The target, a YlbF family regulator from Alkalispirochaeta: MTQELQQATEDLARALEQEELVREYQDASREFQENRELLTLRQEYTRLAQALHNKQIDGTLTQEDITGIRSLQSEMQNHPAMKSFLEVREKTVELLSATTHSISQVVGFDFSATAAPPSSCCG

The starting design, a 90-residue minibinder: DDDDDDDIEEIIEFARMIFGDPIEEELKEMIDEVVERIEEKIEKIPDKPLRKKLKEAIKRPKEMAEMFNDSELLLLMLKIFILLDKLVDQ

Folding the sequences together gives this model.
Amino acid sequence: MTQELQQATEDLARALEQEELVREYQDASREFQENRELLTLRQEYTRLAQALHNKQIDGTLTQEDITGIRSLQSEMQNHPAMKSFLEVREKTVELLSATTHSISQVVGFDFSATAAPPSSCCG
Amino acid sequence: DDDDDDDIEEIIEFARMIFGDPIEEELKEMIDEVVERIEEKIEKIPDKPLRKKLKEAIKRPKEMAEMFNDSELLLLMLKIFILLDKLVDQ
Repeated sequence: MTQELQQATEDLARALEQEELVREYQDASREFQENRELLTLRQEYTRLAQALHNKQIDGTLTQEDITGIRSLQSEMQNHPAMKSFLEVREKTVELLSATTHSISQVVGFDFSATAAPPSSCCG
Repeated sequence: DDDDDDDIEEIIEFARMIFGDPIEEELKEMIDEVVERIEEKIEKIPDKPLRKKLKEAIKRPKEMAEMFNDSELLLLMLKIFILLDKLVDQ
């Protein structure tokens, strides 16, 4: 009886914290998406990252490929709108990870048994 | 050599974080399915205060999941919804 109320109350507290984070994420994401310099860099980064992945599979990846995309990544990471977005994203990941862990302990459920990516082998 | 592998993984993760991952649509569909199950179970709860709390608790996480373009965040949201689904069963 109190067990269900405790669980619901804890979930509600987590939801309230996620409301603040939703607003912060929306603001930072909007700034990130609307910035024209970042739009150009994002498009080029995505193109290079996909090409780089294909070259890794093919065994044709070169150091020039890595250096080129690293230069773009550095330019993006130094942009103020990107910094804001990455900071909020990191906070969001940390909050959701902590929330997931806390609820898992209350429920007594371990995600490594069901929701983990399929890597069930010893490795 | 190890430096190259770490760089490649960081580069790919950065791209996924910035622009999205094809798995995002699959994760959103899975979230929708779990949320539907939760909502059906909540409607069956006779305790009105608990039912109200649970309805409120899932609204914001669902709104967050719809806004994310990030597979890591979506996976965390899916885990939260799976846990809420189990919580409602208790």

The site is largely helical. Binder helix 1 lies against target Y45, M76 and M82, while binder helix 4 follows a mostly nonpolar strip through target V93, L96 and I103. Binder helix 3 meets target V22, and target E19, R70 and R89 form salt bridges.

Every structure and outcome here comes from computation, and no affinity is measured. Each trial changes the best binder so far, called the parent sequence, and is judged against it.

Q: What does I11M/K79Q, in helices 1 and 4, do?

A: Predicted affinity holds about level, so the parent sequence stays. Methionine still touches target I69 but loses a backbone hydrogen bond to target Y45. Glutamine keeps target F111 and lets go of T100. The losses appear tolerable.

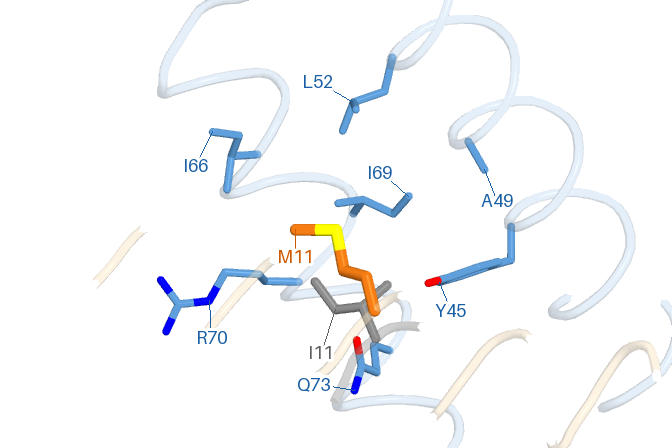
I11M near target Y45 and I69, with the old side chain gray, the new one orange and target residues blue. Throughout, dashed lines are the polar contacts of just the one model drawn; only those that persist from model to model count as bonds in the text.

Q: How does F14Y/I80V, in the same helices, fare?

A: It is disfavored by the calculation. Tyrosine keeps most of the old ring's partners but loses target M76, and the shorter valine only grazes target T99 and T100. Either the added hydroxyl or the looser packing could be responsible.

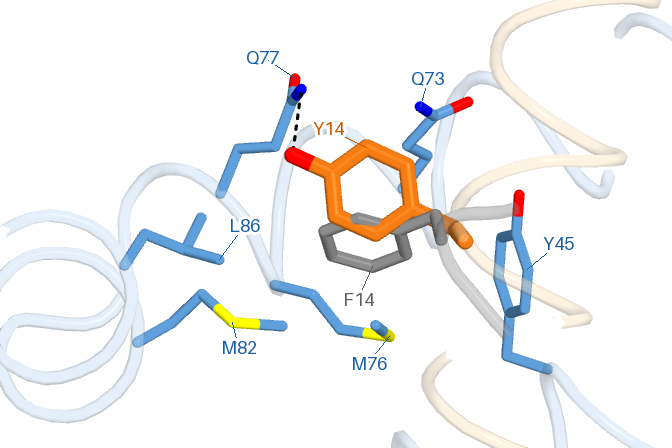
F14Y among target Y45, Q73, M76 and M82.

Q: What about F14W/I18P, both in helix 1?

A: The prediction hardly moves, and neither change is kept. Tryptophan retains the old ring's partners, including target M76, suggesting room for a larger aromatic. Proline keeps target F32 but loses R42 and M82. New contacts elsewhere, such as binder L84 with target L12 and I103, may compensate.

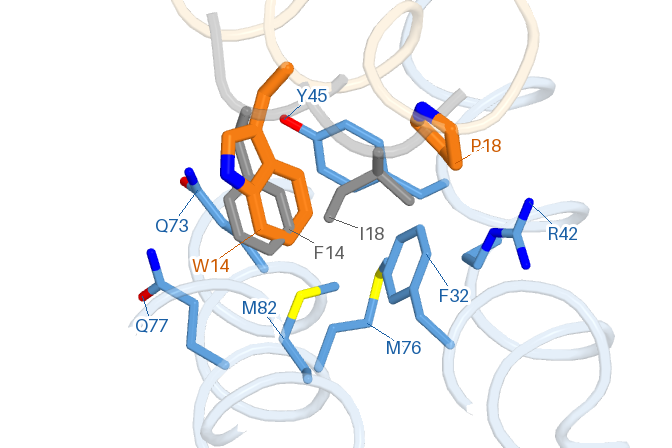
F14W/I18P with target F32, R42, Y45 and M82.

Q: Does A57V, in helix 3, make a difference?

A: The calculation sees little, so alanine stays. It has no stable target partner, whereas valine reaches target T9 and L12. Extra contact alone need not improve a design.

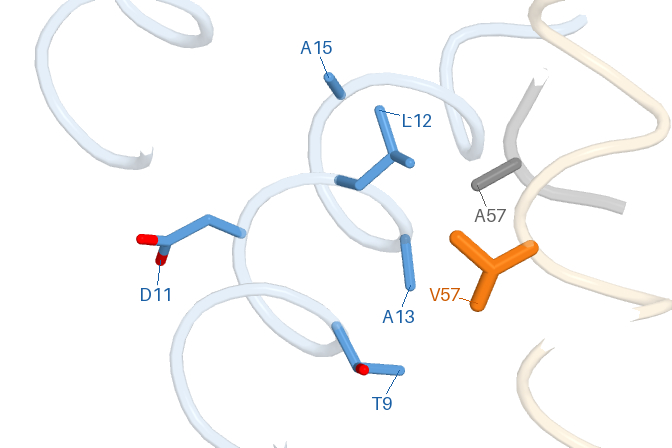
A57V beside target T9 and L12.

Q: What follows from L83F/Q90W, in helix 4 and at the chain's end?

A: Predicted affinity falls. Phenylalanine gains target T100 but gives up F109 and F111, and binder K86 also loses target F109. Tryptophan finds no lasting partner where glutamine brushes target E4 and V107. Either bulky ring may suit its place poorly.

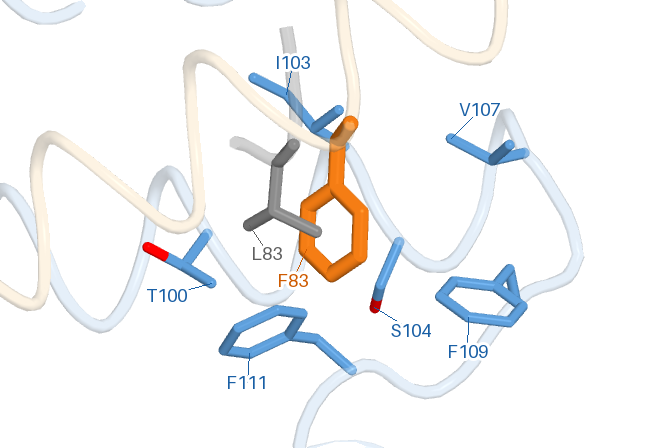
L83F among target T100, I103, F109 and F111.

Q: And D70N/L87V, in a loop and helix 4?

A: This is a predicted loss. Neutral asparagine still touches target R89 but cannot keep aspartate's salt bridge, and binder E72 loses its bridge to that arginine too. Valine retains target V107 and adds L5, so the lost charge pairing is the likelier cause, though it is not tested alone.

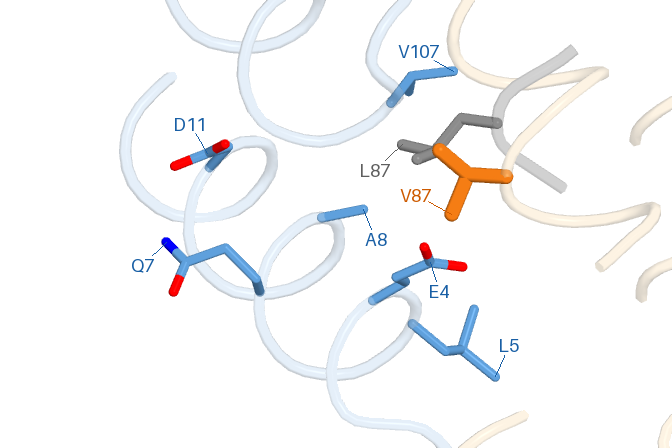
L87V near target L5, A8 and V107.

Q: What happens with M64S/L84R, in helices 3 and 4?

A: Predicted affinity falls steeply, and the binder can no longer be placed reliably. Serine removes the nonpolar side chain that meets target V22, while arginine puts a charge where leucine has no stable target contact. Either might disturb the interface or the binder's fold, but there are no trustworthy new contacts to consult.

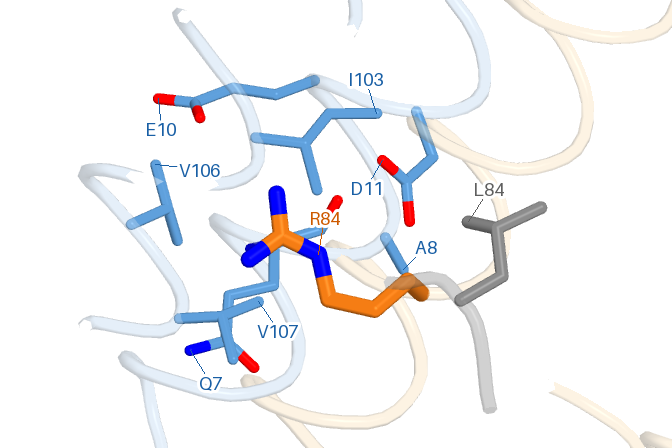
L84R, with the variant laid onto the earlier design's pose, near target A8, I103 and V107.

Q: How does M67I, in helix 3, compare?

A: It comes out about even and is set aside. Methionine touches target V22 and Q26, and the branched isoleucine only Q26, so this particular V22 contact seems dispensable.

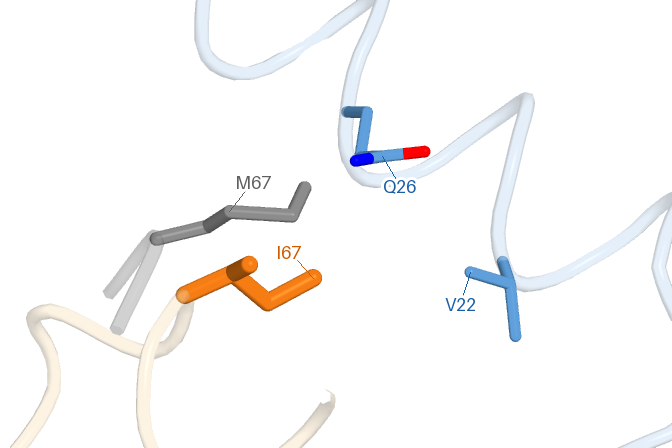
M67I beside target V22 and Q26.

Q: What does D5S/L50M, in helices 1 and 3, bring?

A: There is no clear predicted gain or loss, and the parent sequence stands. Neither residue at binder position 5 holds on to the target. Methionine newly reaches target T2, a peripheral contact that apparently adds little.

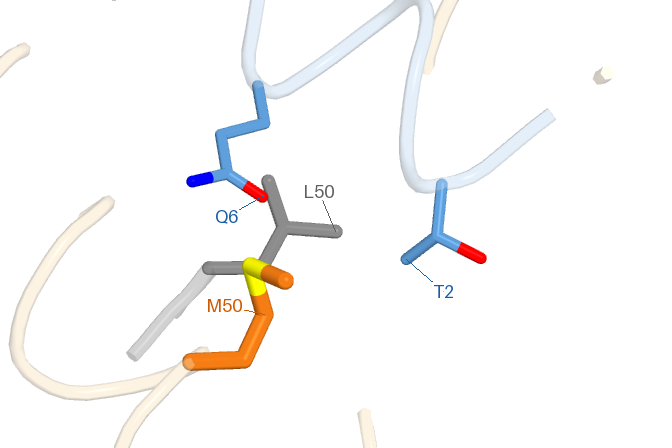
L50M, with the old binder laid onto the new pose, near target T2 and Q6.

Q: What does the charge reversal E10R do in helix 1?

A: Predicted affinity is roughly unchanged, and glutamate stays. Its salt bridge with target R70 gives way to two neighboring positive charges, which should repel. The contacts do not explain the tolerance, though water often screens surface charges.

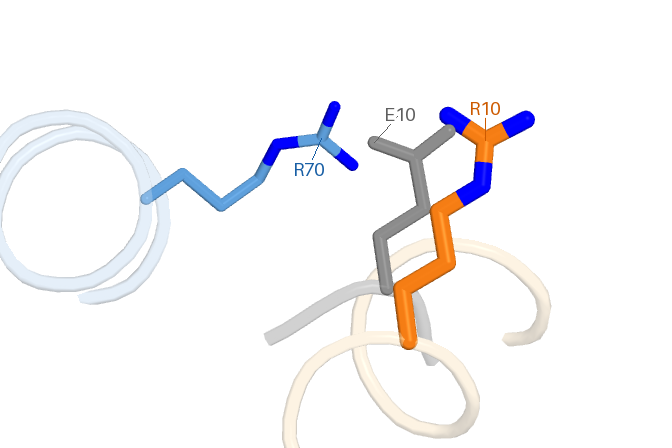
E10R beside target R70.

Q: How about F19H/K79L, in helices 1 and 4?

A: The pair roughly ties with the parent sequence and is dropped. Phenylalanine rests against target R42, Y45 and T46, whereas histidine only skims T46. Leucine keeps target F111 but loses T100. Added packing elsewhere, on target L16, Y25 and I103, may offset this.

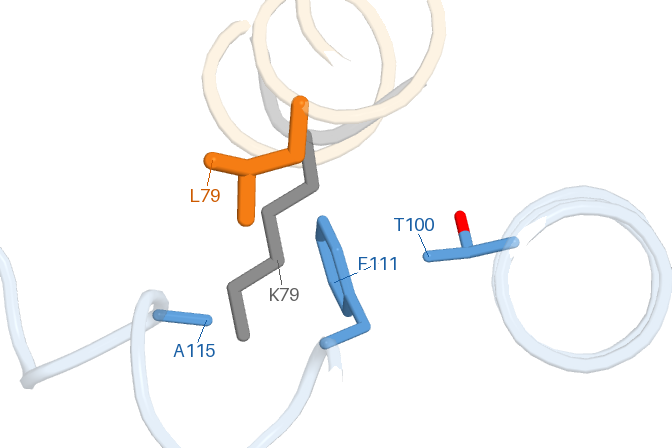
K79L near target T100, F111 and A115.

Q: What comes of E72Q/L73Y, neighbors in helix 4?

A: A large predicted loss follows, with no dependable model of the complex. In the parent sequence, glutamate pairs with target R89 and leucine nestles among target Y25, T92, V93 and L96. Removing the charge, crowding that pocket with tyrosine, or both could account for it.

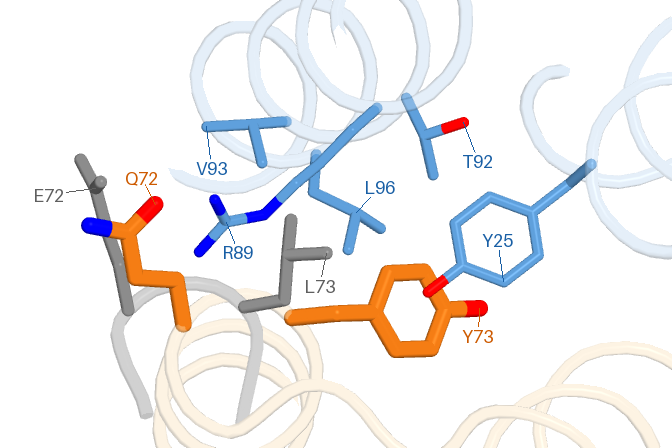
E72Q/L73Y with target Y25, R89, V93 and L96.

Q: Where does N69P/I80A, in the loop and helix 4, lead?

A: It underperforms badly in silico. Proline turns a glancing contact with target Y25 into a firmer one, while alanine leaves target T99 and T100 and touches L12. Both trials that shrink binder I80 lose ground, hinting that bulk matters there, but each carries another change, and proline may strain the loop.

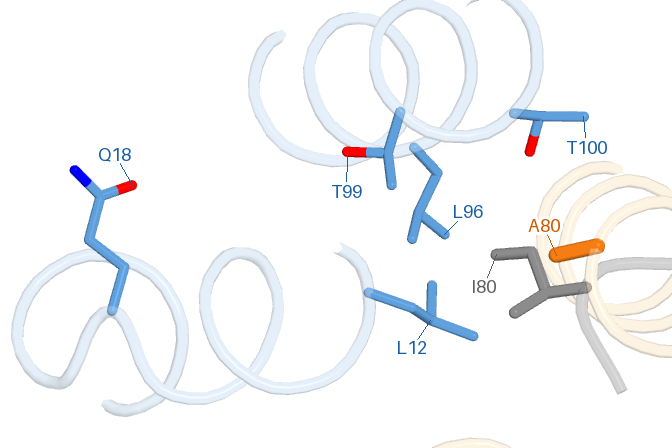
I80A among target L12, T99 and T100.

Q: What is the effect of M17F, in helix 1?

A: Predicted affinity rises, and this becomes the parent sequence. Phenylalanine keeps methionine's contacts with target L86 and R89 and adds M82 and F85. As the only change, it earns the credit, probably because a broad ring covers this nonpolar patch more fully.

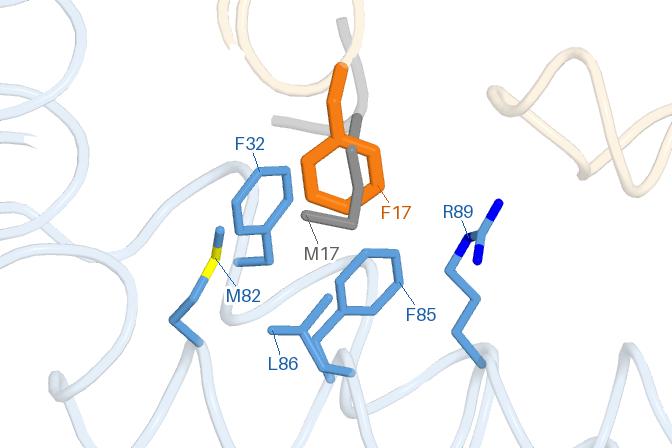
M17F among target M82, F85, L86 and R89.

Q: On that background, how does E10L/L83F, in helices 1 and 4, perform?

A: It is strongly disfavored by the calculation. Leucine forfeits the salt bridge with target R70 and scarcely reaches Q73. Phenylalanine again trades target F109 and F111 for T100. Since E10R sheds the same bridge harmlessly, suspicion falls on L83F, although a poorly buried leucine may also cost something.

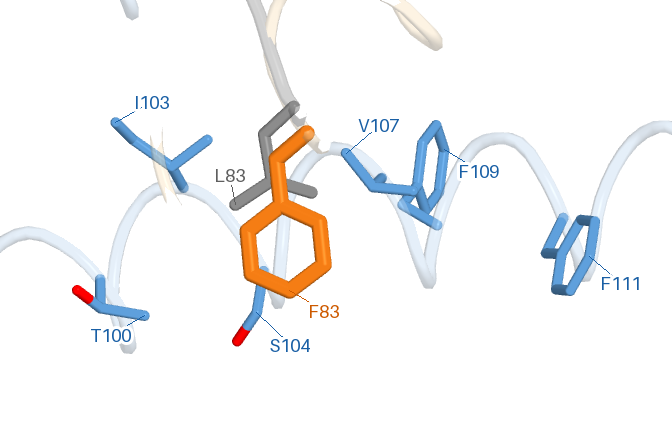
L83F with target T100, V107, F109 and F111.

Q: What does P61A/K79Q, in helices 3 and 4, yield?

A: The pair is predicted to strengthen binding, and both changes join the parent sequence. Their own contacts do not explain why: position 61 still meets target L12 and L16, and position 79 target F111. Alanine may relax a helix that proline distorts, which would fit binder L50 and K53 settling against target T9. K79Q also appears in an earlier neutral pair, but neither change is tested alone.

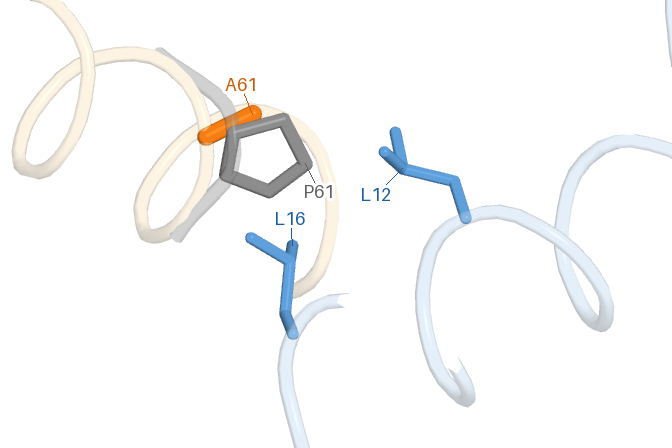
P61A beside target L12 and L16.

Q: And F19M/L83M, in helices 1 and 4?

A: This is a predicted gain, and both are carried forward. Binder M19 keeps target T46 and adds R42. Binder M83 keeps target I103, S104 and V107 while exchanging F109 and F111 for T100. Phenylalanine makes the same exchange in losing designs, so those partners cannot explain the difference. Flexible methionine may let the helix seat better, as binder L76 now reaches target S97 and binder I80 target I103, but either change could supply the gain.

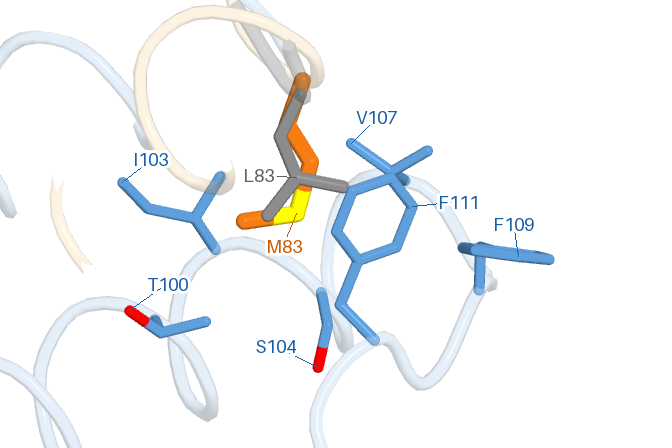
L83M among target T100, I103, S104 and V107.

The best design carries M17F/F19M/P61A/K79Q/L83M and far outperforms the start in silico, with a confidently modelled interface. Its sequence is: DDDDDDDIEEIIEFARFIMGDPIEEELKEMIDEVVERIEEKIEKIPDKPLRKKLKEAIKRAKEMAEMFNDSELLLLMLQIFIMLDKLVDQ

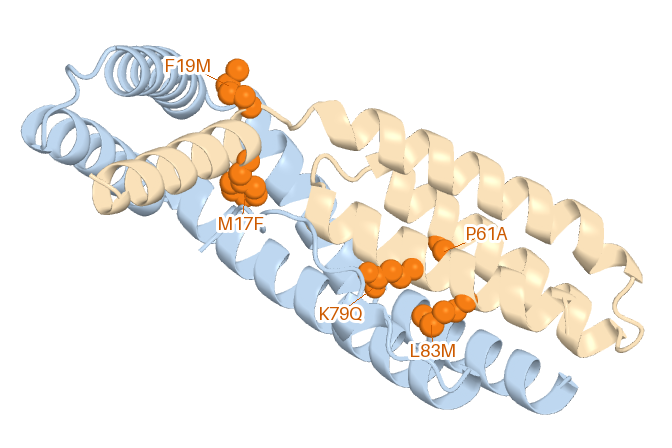
The whole final complex, with the target pale blue, the binder pale orange and side chains that differ from the start as orange spheres.

What, then, does this target want? On binder helix 1, the predictions favor aromatic rings at 14 and 17, facing target Y45, M76, M82 and F85, with the cleanest evidence for F17. They also favor methionines at binder 19 and 83, and alanine at 61 with glutamine at 79, each supported only as a pair.

Along the binder's loop and helix 4, they favor acidic residues at 70 and 72 facing target R89, leucine at 73 and a full-sized nonpolar side chain at 80. Paired trials caution against phenylalanine at binder 83, tyrosine at 14 or 73, and serine at 64 combined with arginine at 84. Extra contacts at the edges, on their own, bring little predicted benefit.